Substitutions in a minibinder against a deazaflavin-dependent oxidoreductase

The target, a nitroreductase family deazaflavin-dependent oxidoreductase from Actinomycetes: MSGAGDEQAPGGGRYRAETARWNPFVRSLGGARVLSALKLPFFLVRPPGAFGVLTTTGRKSGKARRKCVRVIRSGNEAYLVSIGGADAAWVKNVRANPAVRLRLRGGSMAGTVRELRDSAERDRARKAYCETISPFDYLMCAMHRNGRPTRTKIVELVRSWFATGTPLVVELRAPAPRRPVARIAR

The starting binder, 70 residues long: NKMEDPEDVIIALGVFFGLYKKLSKVLDGKDPEEKKRIQNRFLDSFAEVFEIVLPEEVYEEFKKFAKTLR

The site on the target was a largely hydrophobic surface running from Trp22 to Phe43 and from Pro135 to Met143, bordered by Arg46, Arg105 and Arg148. The binder met it with an N-terminal loop and two helices. All structures and effects on binding came from computer prediction, not measurement. Each step was compared with the reference, the best design up to that point.

Step 1. The first helix received alanine in place of Glu7, which had rested against target Arg46 without forming a salt bridge. As a result, predicted affinity increased, and the substitution was kept. Alanine preserved the contact. The glutamate may have been costly to hold near binder Asp5 and Asp8, which already paired with the local arginines.

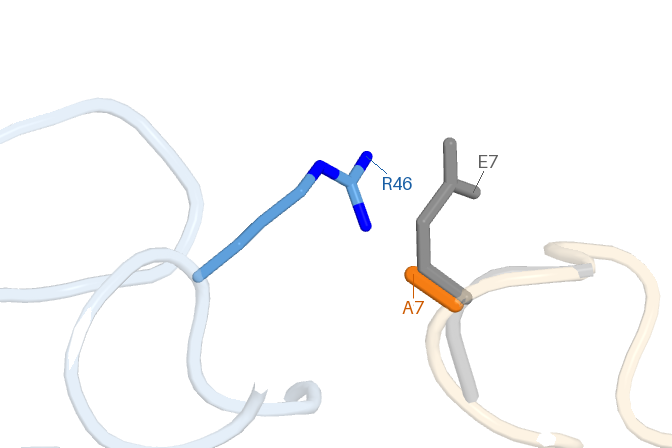
Alanine in place of Glu7 beside target Arg46, with the old side chain gray, the new one orange and target residues blue. Each close-up shows one of several predicted models, with close polar atoms joined by dashes; only those that persist from model to model count as bonds in the text.

Step 2. This step combined alanine in place of Val15, which had grazed target Leu35 and Leu38, with tyrosine in place of Glu51, a second-helix residue salt-bridged to target Arg148. Next to the reference, the variant was predicted to bind far worse and was dropped. Ala15 made only faint contacts, and Tyr51 made no lasting one. Losing the charge pair probably hurt, but the two effects could not be separated.

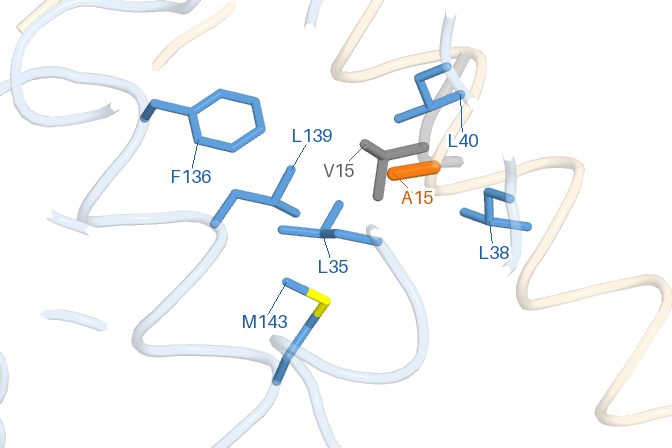
Alanine in place of Val15, with target Leu35, Leu38, Leu40 and Leu139.

Step 3. The first helix took arginine in place of Ile11, which had nestled among target Phe42, Pro48 and Phe136. Modelled binding fell sharply, and isoleucine stayed. The arginine reached target Phe43 and hydrogen-bonded to the backbone of Arg46, but left Phe136 and came close to Arg105. Repulsion between like charges in a hydrophobic setting likely outweighed the new bond.

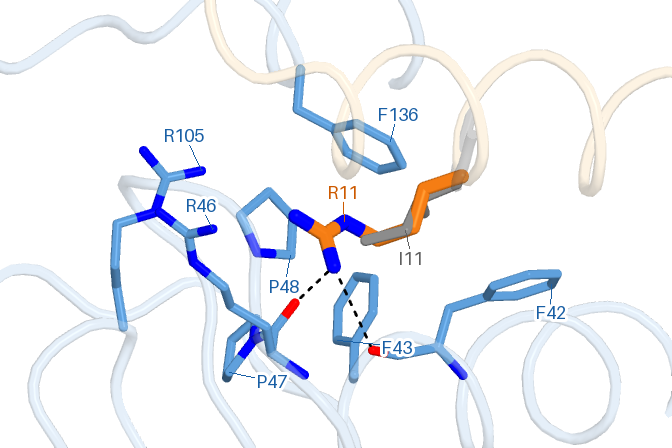
Arginine in place of Ile11, with target Phe42, Arg46, Pro48, Arg105 and Phe136.

Step 4. The second helix received alanine in place of Val49, which had touched target Tyr138, Leu139, Ala142 and Pro149. This produced tighter predicted binding and was carried forward. Alanine retained only Leu139, but elsewhere binder Asp8 paired with target Arg46, binder Val15 met target Phe136, and binder Phe46 met target Met143. A smaller side chain may have let the helices settle more closely.

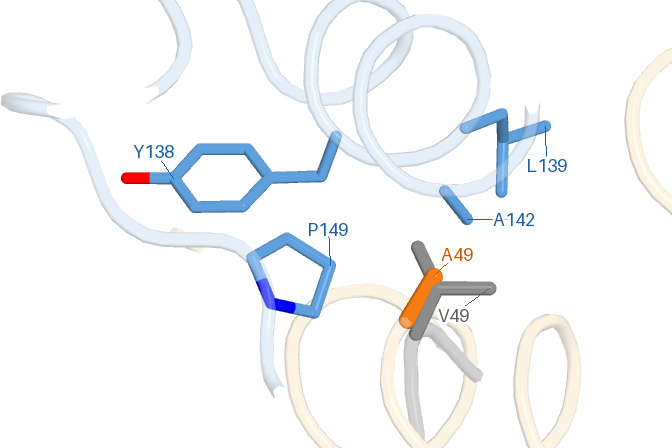
Alanine in place of Val49, with target Tyr138, Leu139, Ala142 and Pro149.

Step 5. Methionine in place of Lys22 was combined with proline in place of Ser45. The lysine had lain against target Phe25 and Leu38, while the serine had brushed target Trp22 and Ala142. Computed affinity rose, and both substitutions joined the reference. Met22 kept the Phe25 contact, Pro45 sat against Ala142, and binder Glu48 exchanged a backbone hydrogen bond to target Arg148 for a salt bridge. Less polar side chains plausibly suited this surface, although neither was tested alone.

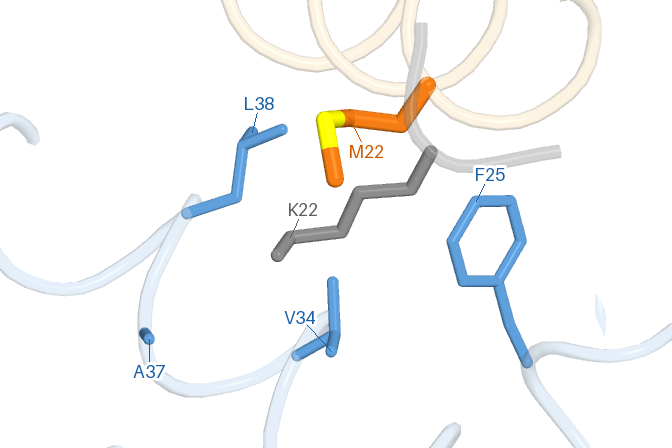
Methionine in place of Lys22, with target Phe25, Val34, Ala37 and Leu38.

Step 6. The binder took valine in place of Ala7, which touched target Arg46. The variant was expected to bind about as well as the reference, so alanine remained. Valine made the same contact, while binder Ile11 lost target Phe136. Either small, uncharged side chain seemed adequate here.

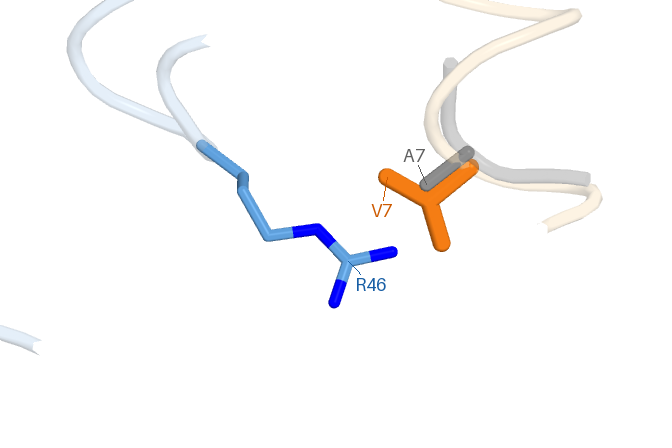
Valine in place of Ala7, beside target Arg46.

Step 7. Methionine in place of Glu51, the partner of target Arg148, came with alanine in place of Val53, which had covered target Pro135 and Tyr138. Predicted binding was greatly reduced, and neither was kept. Met51 only skimmed the arginine, and Ala53 no longer reached Tyr138. The lost salt bridge, the lost hydrophobic contact or both could have been responsible.

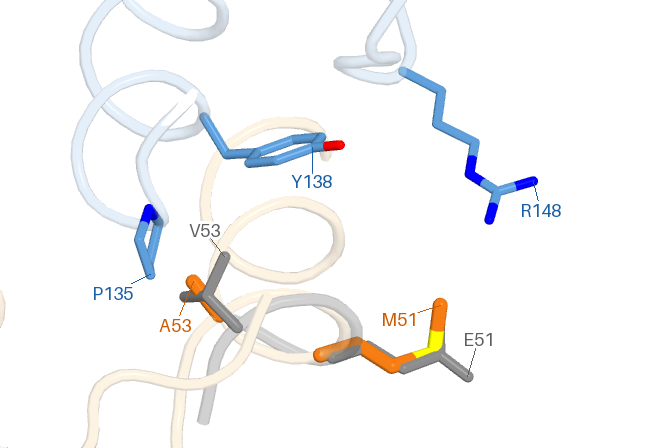
Methionine in place of Glu51 and alanine in place of Val53, with target Pro135, Tyr138 and Arg148.

Step 8. The N-terminal loop received glutamine in place of Asp5, which had formed a salt bridge with target Arg46. This gave much looser modelled binding and was discarded. The variant could not be placed reliably on the target, so its contacts were unknown. Glutamine can hydrogen-bond but is neutral, suggesting that the loop relied on the negative charge.

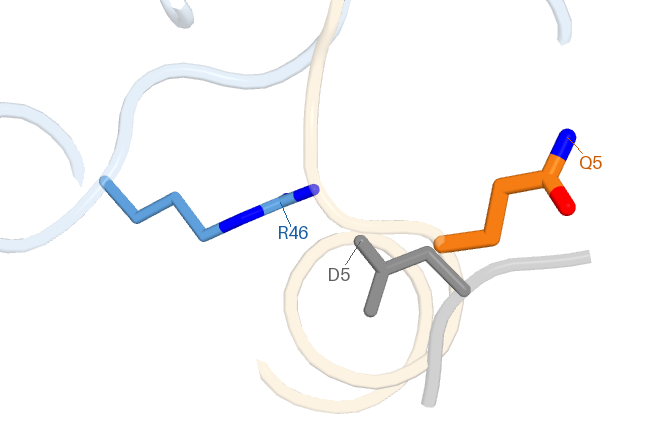
Glutamine in place of Asp5 near target Arg46, with the variant laid onto the reference pose.

Step 9. The second helix took leucine in place of Phe46, whose ring had spanned target Leu139, Ala142 and Met143. Predicted affinity dropped steeply, and phenylalanine stayed. Leucine lost Leu139, and binder Val15 and Leu19 also shed contacts. The smaller side chain probably left this hydrophobic patch underfilled.

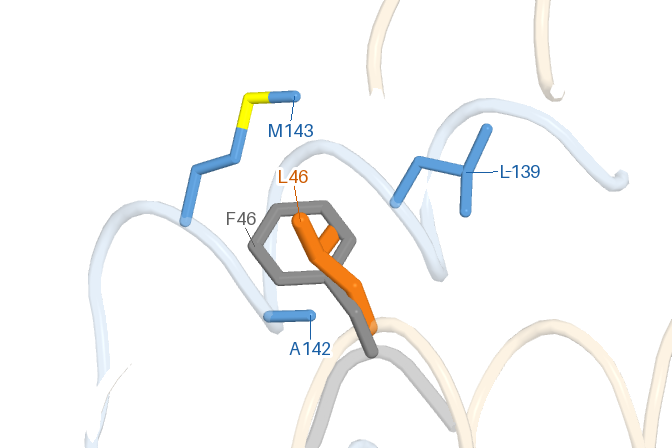
Leucine in place of Phe46, with target Leu139, Ala142 and Met143.

Step 10. One turn earlier, the binder received leucine in place of Phe42, which had touched target Trp22, Phe25 and Met143. Beside the reference, this variant bound worse in the prediction and was set aside. Leucine held only Trp22, apparently lacking the reach to bridge all three residues.

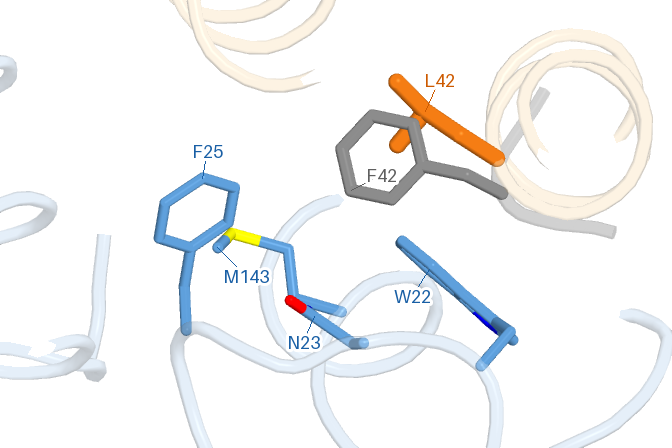
Leucine in place of binder Phe42, with target Trp22, Phe25 and Met143.

Step 11. This step put proline in place of Glu51, the residue paired with target Arg148. Computed binding weakened, and glutamate was retained. Proline found no stable partner, and contacts shifted along both helices. It may have disturbed its helix, but all three replacements for Glu51 lost the salt bridge, making that a likely shared cost.

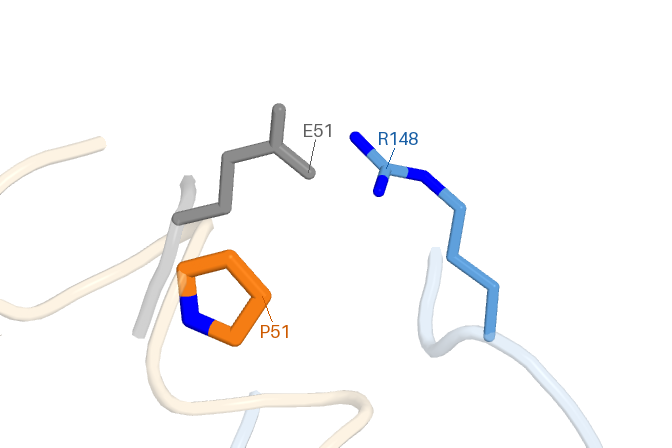
Proline in place of Glu51, near target Arg148.

Step 12. The first helix received methionine in place of Asp8, which had made salt bridges to both target Arg46 and Arg105. The substitution led to far weaker predicted binding and was rejected. No dependable bound arrangement emerged. A neutral side chain presumably left the two arginines without their shared counter-charge.

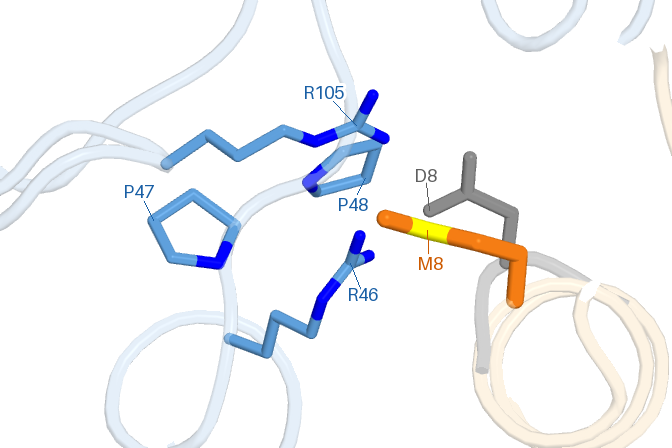
Methionine in place of Asp8 near target Arg46, Pro48 and Arg105, overlaid on the reference pose.

Step 13. The second helix took leucine in place of Phe50, which had leaned on target Leu139. Expected affinity decreased greatly, so the reference stood. Leucine still touched Leu139, leaving the local contacts no explanation. Binder Val15 and Leu19 lost contacts, so the ring may have helped position the first helix.

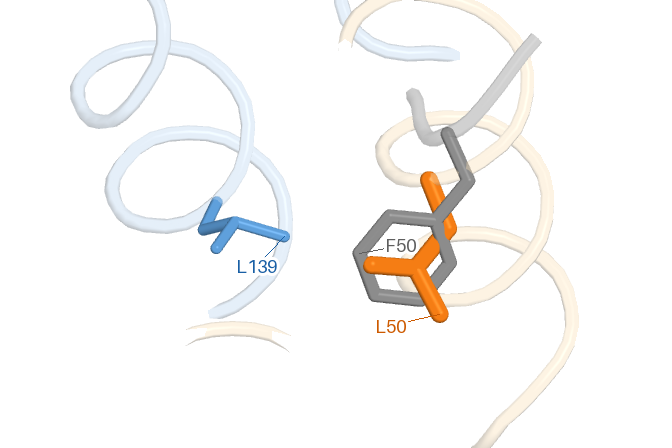
Leucine in place of Phe50, beside target Leu139.

Step 14. The binder received leucine in place of Asp8, the link between target Arg46 and Arg105. The variant was predicted to bind far worse than the reference and was dropped. Its placement on the target was uncertain. Branched leucine and flexible methionine had fared alike, pointing to the missing charge more than to shape.

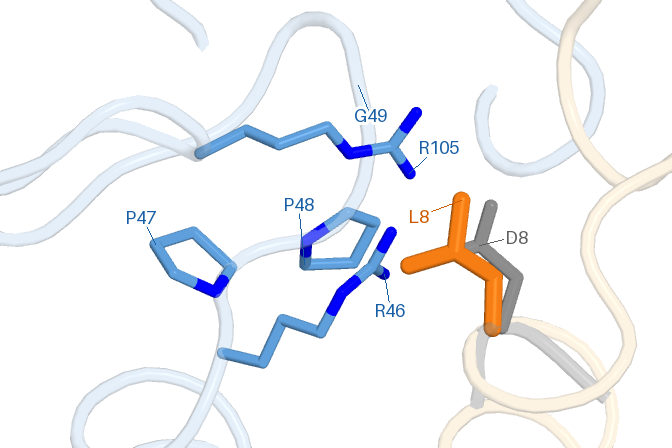
Leucine in place of Asp8 near target Arg46, Pro48 and Arg105, overlaid on the reference pose.

Step 15. The second helix took leucine in place of Ile52, which had lain against target Tyr138 and Arg148. Modelled binding was much reduced, and isoleucine remained. Leucine kept both partners. Binder Val15 lost target Leu38, as in several other variants, but the contacts did not account for so large an effect.

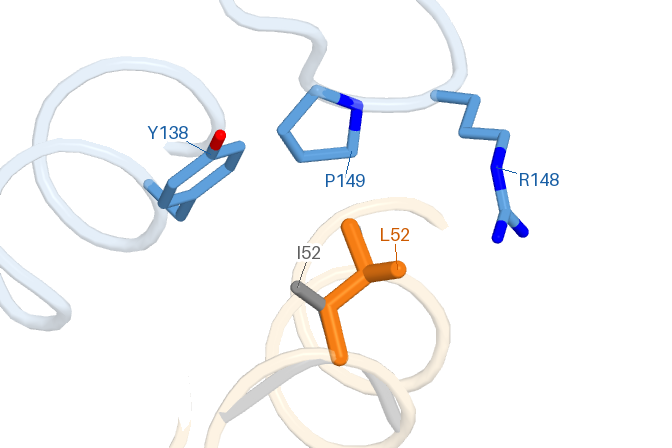
Leucine in place of Ile52, with target Tyr138, Arg148 and Pro149.

The best design came from step 5 and carried Ala7, Met22, Pro45 and Ala49. It was predicted to bind far better than the starting binder, with a confidently modelled interface.

Its sequence: NKMEDPADVIIALGVFFGLYKMLSKVLDGKDPEEKKRIQNRFLDPFAEAFEIVLPEEVYEEFKKFAKTLR

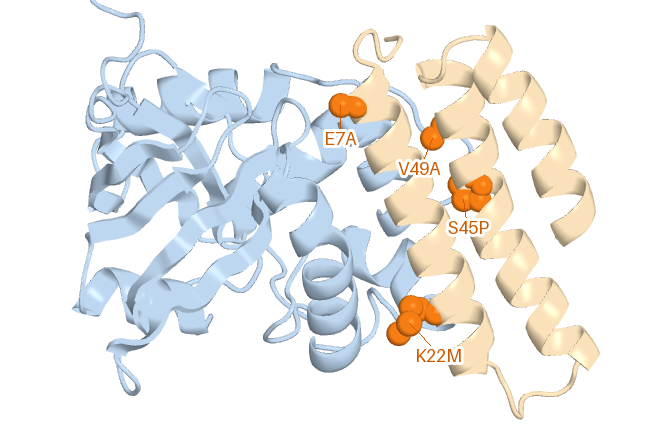
The final complex, with the target pale blue, the binder pale orange and the substituted side chains as orange spheres.

The predictions favored a hydrophobic center with acidic residues at its edges. Binder Asp5 faced target Arg46, Asp8 joined Arg46 and Arg105, and Glu51 paired with Arg148. In the center, they favored binder Ile11 against target Phe42 and Phe136, and aromatic rings at binder positions 42, 46 and 50 against target Trp22, Phe25 and the Leu139 to Met143 patch. Isoleucine was preferred to leucine at binder position 52. Small, uncharged residues suited binder positions 7 and 49, while Met22 with Pro45 was supported only as a pair. The changes to avoid, by these predictions, were neutralizing the three acidic anchors, bringing positive charge near target Arg105, and shrinking the phenylalanines to leucine.